The target is a SPOR domain-containing protein from Rhodobacterales.

Target sequence: MQDVDPDTIPAGTRLVQLGAYDSPDVAKQEWDRLAARFGDYLAGKSRVIQLAESGGRNFYRLRAMGFADINDSRRFCSALVAERAECIPVSAK

Starting binder: FSEETREALSKLPKEPAEILAFLFGAIAKIPLDAWTDKELVDIGAFVVLQGANYELLRAFLREIGMSEERVKKLWEEVMRFLSQ

This is the structural model for those sequences.
Amino acid sequence: MQDVDPDTIPAGTRLVQLGAYDSPDVAKQEWDRLAARFGDYLAGKSRVIQLAESGGRNFYRLRAMGFADINDSRRFCSALVAERAECIPVSAK
Amino acid sequence: FSEETREALSKLPKEPAEILAFLFGAIAKIPLDAWTDKELVDIGAFVVLQGANYELLRAFLREIGMSEERVKKLWEEVMRFLSQ
Repeated sequence: MQDVDPDTIPAGTRLVQLGAYDSPDVAKQEWDRLAARFGDYLAGKSRVIQLAESGGRNFYRLRAMGFADINDSRRFCSALVAERAECIPVSAK
Repeated sequence: FSEETREALSKLPKEPAEILAFLFGAIAKIPLDAWTDKELVDIGAFVVLQGANYELLRAFLREIGMSEERVKKLWEEVMRFLSQ
């Protein structure tokens, strides 16, 4: 498992968002739970934990990187949402 | 969900409706303005691929605070994106 600094990700990179959490530690815990549940899908993906602010409140987006194209990220998210795991394909920016 | 969103969901088969309700809940966890316009196009396209039509997507986006004009513009961008 590799962590990627969100500031180094080129614009347009295909990502998926796996959740939004109050702290980076919770985001890391959720990544571990997802990796145990969806190990083959998450194997080889990089973990991205991105701080965001809205309305004066901070939260941490848990994202994954390593998708070849939009169809790859969409297939990944289709598999997860079919099992009621949160997954939203997004582009970096 | 609003009554309009629930009514639009009720027109779908059970499995797609459950997946879309789950996705909408996930999208609504963060405020609308925490999503960029580019991310909203990505989201809209994915939601359509999961079975949503304009009526359902509009109902949800209006419920979370998007103006009617933004919804129409977003739909056009989503349809263009899906045609690529």

All structures and binding effects here are computed predictions, with nothing measured in an assay.

## Round 1

Problem: Binder L23 (helix 2) packs on target V81, binder E39 (helix 3) pairs with target R63 and touches V90, and binder L82 (helix 5) grazes target R74. Suppose L23Q, E39D and L82I were present. Would predicted binding be poorer?

Solution: Yes, poorer. Q23 trades V81 for a hydrogen bond to the target's C87 backbone, D39 loses the salt bridge, and I82 has no steady contact. Binder D42 and Q50 also lose contacts. No single mutation can be blamed.

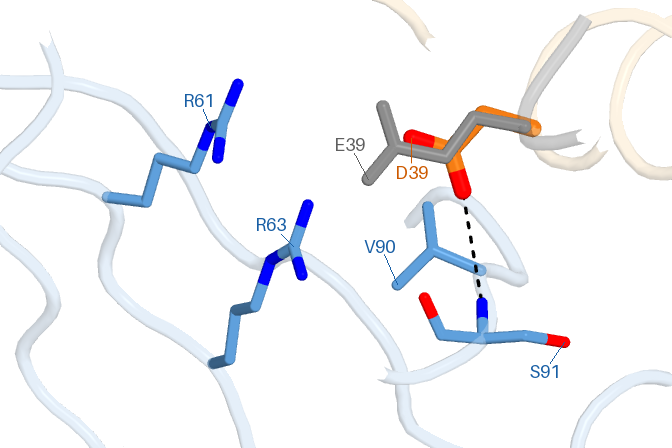
E39D near target R63 and V90, with the old side chain gray, the new one orange and target residues blue. Each close-up shows one of several predicted models, with close polar atoms joined by dashes; the text follows the consensus of the predictions, so the two can differ.

## Round 2

Problem: Binder E39 offers its charge to target R63. Explain briefly how E39L changes predicted binding.

Solution: It erodes binding severely, and no reliable complex emerges. A greasy side chain probably suits this arginine-lined patch badly.

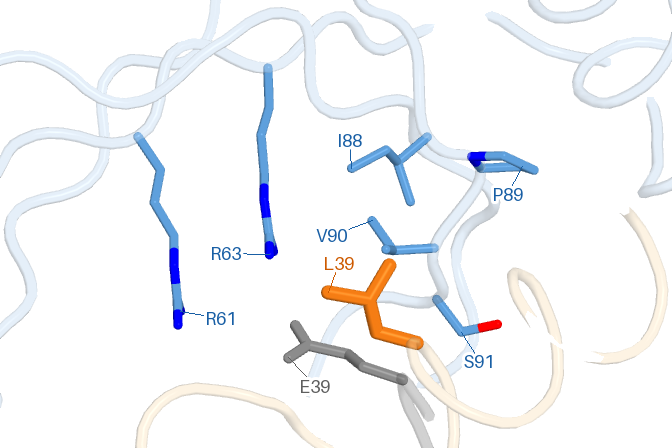
E39L near target R61 and R63, overlaid on the parent's pose.

## Round 3

Problem: Binder A26, in helix 2, rests against target E86. Is A26S worth pursuing?

Solution: Not for binding, which is predicted to be unchanged. Serine keeps the contact, probably because it is nearly as small.

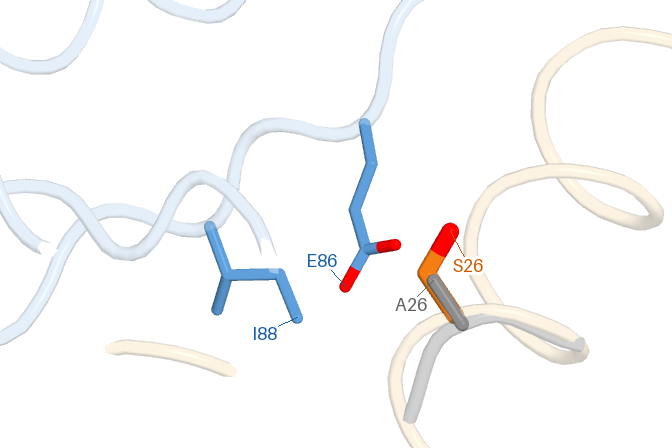
A26S near target E86 and I88.

## Round 4

Problem: Binder P31, in the loop after helix 2, touches target S54. Does the P31L variant hold on as well in the model?

Solution: No, far less well, and its placement is uncertain. Proline's rigid ring may shape the loop for contact.

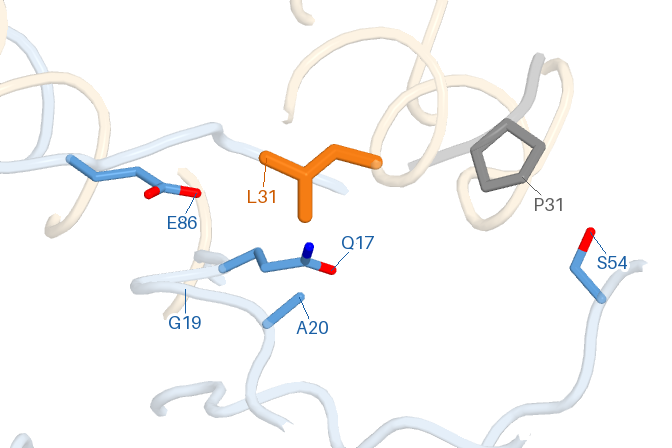
P31L near target S54, overlaid on the parent's pose.

## Round 5

Problem: Binder L49, in helix 3, lies against target R74. Does L49K reduce predicted binding?

Solution: No, binding holds. Lysine still packs on R74, and its hydrocarbon stem may offset the nearness of like charges.

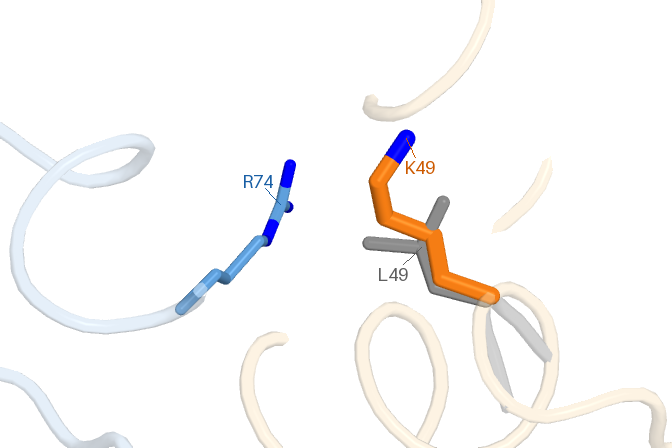
L49K beside target R74.

## Round 6

Problem: Binder E39 contacts target R63 and V90. True or false: E39D alone would cost some predicted binding.

Solution: False; binding is retained. D39 loses R63 but keeps V90 and hydrogen-bonds to the target's S91 backbone, while binder D42 gives up both those contacts. The salt bridge seems dispensable with an acid still here, so round 1's loss probably involved its other mutations.

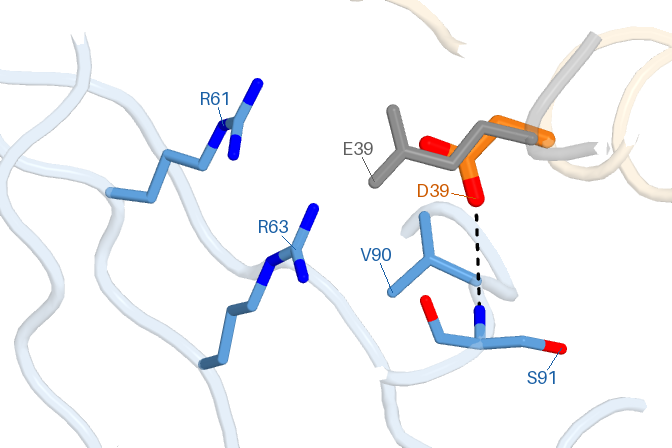
E39D near target R63, V90 and S91.

## Round 7

Problem: Binder F46, in helix 3, nestles among target R74, C77, S78, V81 and P89. Suppose F46L were present. Would predicted binding be poorer?

Solution: Yes, much poorer. Leucine reaches only P89, suggesting that this site needs the broad aromatic ring to fill it.

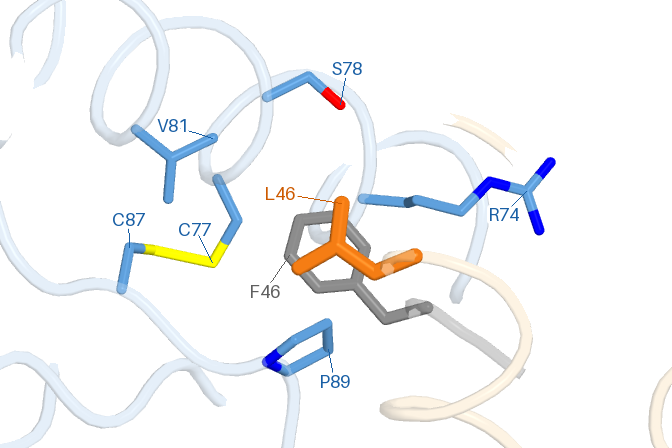
F46L among target C77, S78, V81 and P89.

## Round 8

Problem: Binder K29 (helix 2) pairs with target E86, binder F46 fills the site by target P89, and binder L82 grazes target R74. Explain briefly how K29S, F46V and L82F together change predicted binding.

Solution: They erode it severely, leaving no dependable arrangement. Round 7 makes losing the F46 ring a likely cause, though the others may contribute.

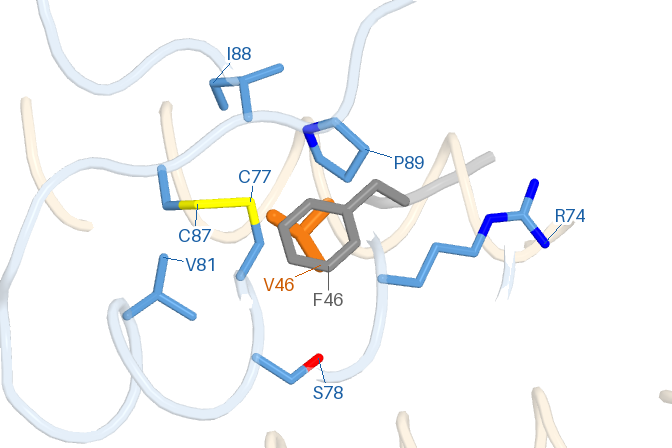
F46V among target C77, V81 and P89.

## Round 9

Problem: Binder F81, in helix 5, only brushes target R14, I70 and R74. Is F81Y worth pursuing?

Solution: Not for binding; the prediction barely moves. The added hydroxyl hydrogen-bonds to R14, apparently contributing little at this edge.

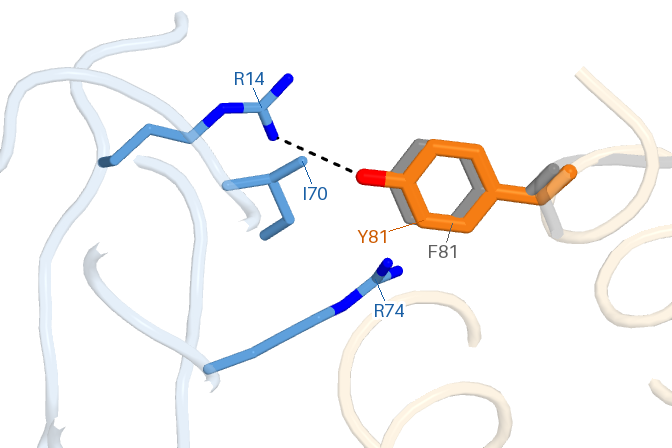
F81Y near target R14, I70 and R74.

## Round 10

Problem: Binder P16 (helix 2) has no steady target contact, binder A26 touches target E86, and binder F81 brushes target R74. With P16E, A26S and F81D, does the modelled binder hold on as well?

Solution: Yes, and even better, so this becomes the parent sequence. D81 forms a salt bridge with R74, S26 stays on E86, and E16 makes no lasting contact. The charge pair is a plausible cause, since A26S alone was neutral, but P16E may also matter.

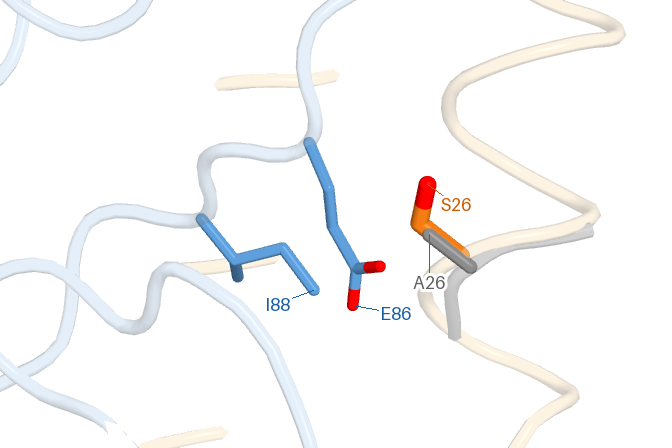
A26S near target E86 and I88.

## Round 11

Problem: Binder A17, in helix 2, makes no steady target contact. Does A17G reduce predicted binding?

Solution: No, binding holds. Glycine also stays clear of the target, which probably explains the tolerance.

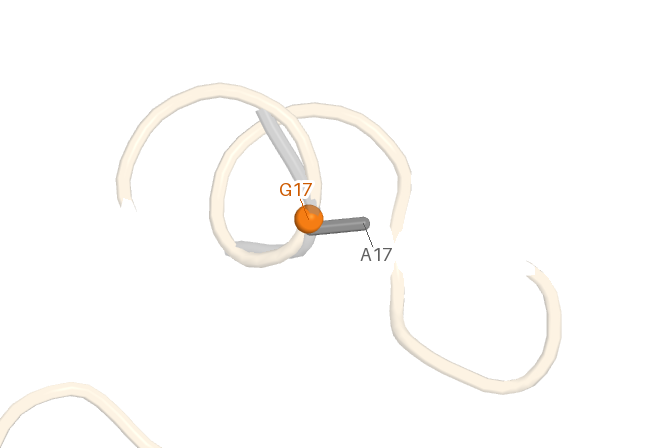
A17G, with no target residue close enough to draw.

## Round 12

Problem: Binder I19, in helix 2, packs on target V81. True or false: I19K would cost some predicted binding.

Solution: False; binding is retained. Lysine still touches V81, its carbon chain presumably standing in for isoleucine.

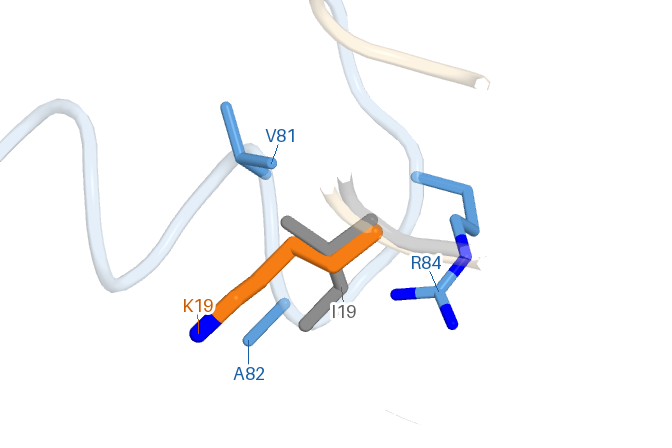
I19K near target V81, A82 and R84.

## Round 13

Problem: Binder F22 (helix 2) covers target R84, A85 and E86, binder W35 (loop) packs on target Q17 and I88, and binder A45 (helix 3) grazes target R74. Suppose F22Y, W35F and A45V were present. Would predicted binding be poorer?

Solution: Yes, much poorer. Y22 keeps its packing and adds backbone hydrogen bonds, V45 still grazes R74, and binder D42 pairs with target R14. F35, however, loses both partners, making the smaller ring the likeliest, though unproven, cause.

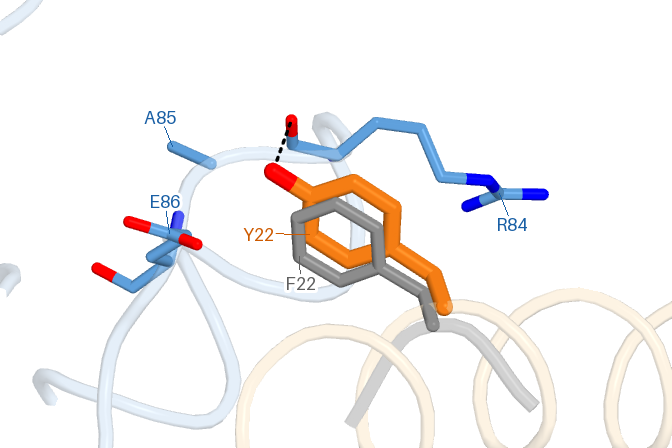
F22Y beside target R84, A85 and E86.

## Round 14

Problem: Binder F22 and K29 engage the target's R84–E86 loop, while binder F46 sits by target R74 and P89. Explain briefly how F22M, K29Q and F46R together change predicted binding.

Solution: They erode it severely, with no credible complex. Two aromatic rings and a charge pair are removed together, and R46 may also repel R74.

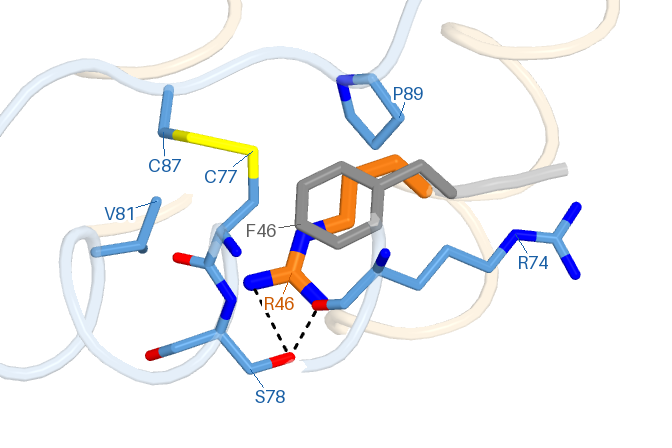
F46R among target R74, C77, V81 and P89.

## Round 15

Problem: Binder F1, at the N-terminus, has no steady target contact. Is F1N worth pursuing?

Solution: Yes, it is predicted to bind better and becomes the parent sequence. N1 has no steady contact either, so contacts do not explain the gain.

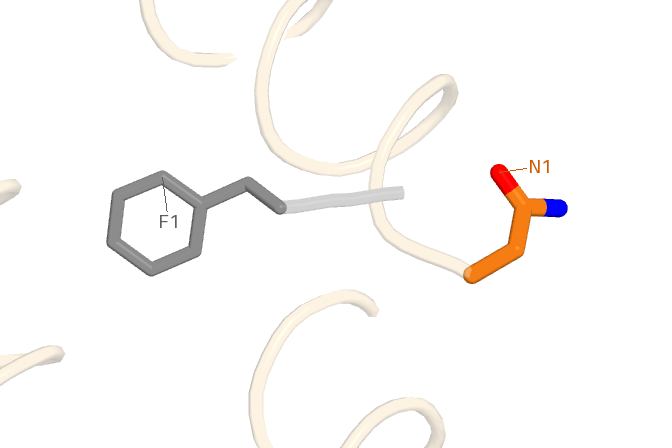
F1N, with the old binder overlaid on the new pose and no target residue close enough to draw.

## Round 16

Problem: Binder I19 packs on target V81 and A82, binder I27 (helix 2) on target I88, and binder D42 (helix 3) touches target V90 and hydrogen-bonds to S91. With I19V, I27V and D42I, does the modelled binder hold on as well?

Solution: No, far less well, and no pose is trustworthy. Isoleucine cannot make aspartate's hydrogen bonds, and the shorter valines may loosen packing; their effects cannot be separated.

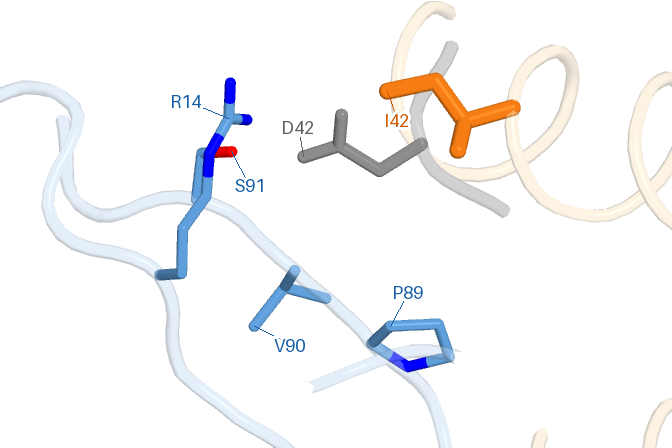
D42I near target V90 and S91, overlaid on the parent's pose.

## Round 17

Problem: Binder L23 now just grazes target C87 and I88, binder I27 packs on I88, and binder L49 on target R74. Do L23Y, I27Y and L49P together reduce predicted binding?

Solution: Yes, greatly. Y23 reaches target V81 and Y27 keeps I88, but P49 leaves R74, and binder E15 and I19 lose their contacts. Proline may distort helix 3, or the tyrosines may displace helix 2.

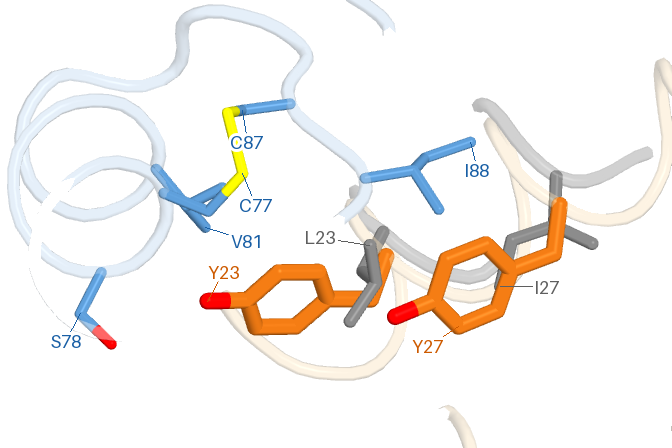
L23Y and I27Y near target V81, C87 and I88.

## Round 18

Problem: Binder A34 (loop) touches target F59, binder D42 hydrogen-bonds to target S91, and binder F46 fills the site by target P89. True or false: A34V, D42A and F46D together would cost some predicted binding.

Solution: True, a great deal is lost. V34 shifts to target A52 and R61, A42 makes only glancing contact, and D46 keeps just P89. This echoes F46L, although the lost hydrogen bonds may also count.

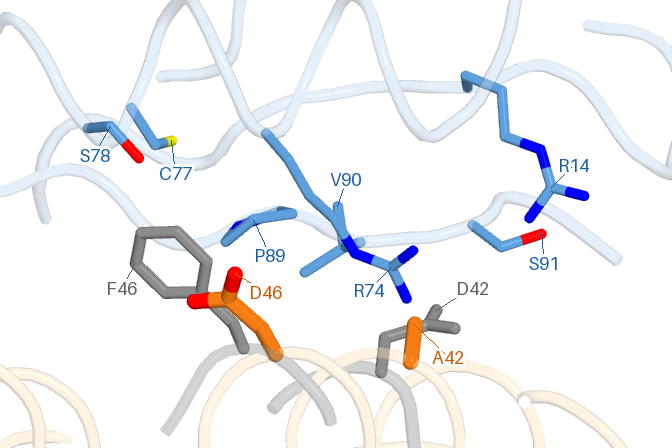
F46D and D42A near target R74, P89 and S91.

## What the target wants

The best design carries F1N, P16E, A26S and F81D and is predicted to bind far better than the start.

Final binder: NSEETREALSKLPKEEAEILAFLFGSIAKIPLDAWTDKELVDIGAFVVLQGANYELLRAFLREIGMSEERVKKLWEEVMRDLSQ

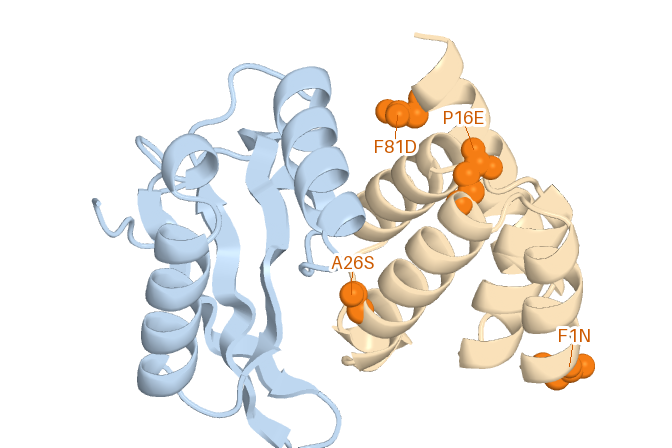
The final complex, with the target pale blue, the binder pale orange and changed side chains as orange spheres.

The predictions favor keeping binder F46 against target R74, C77, S78, V81 and P89, proline at binder position 31, and an acid at 39 near target R63 and V90. Each suffers badly from a single change to leucine.

Evidence from combined mutations is less certain. It favors binder W35 against target Q17 and I88, binder D42 hydrogen-bonding to target S91, and binder D81 paired with target R74. The best model also lays binder F22 on the target's R84–E86 loop, flanked by salt bridges from binder E15, E18 and K29, though none was tested alone.

Binder positions 17, 19, 26 and 49 tolerate the single changes tried, and asparagine is favored over phenylalanine at position 1. The predictions argue against shrinking or charging position 46 and putting a hydrophobic residue at 39, and, more tentatively, against hydrophobic residues at 42 or proline within helix 3.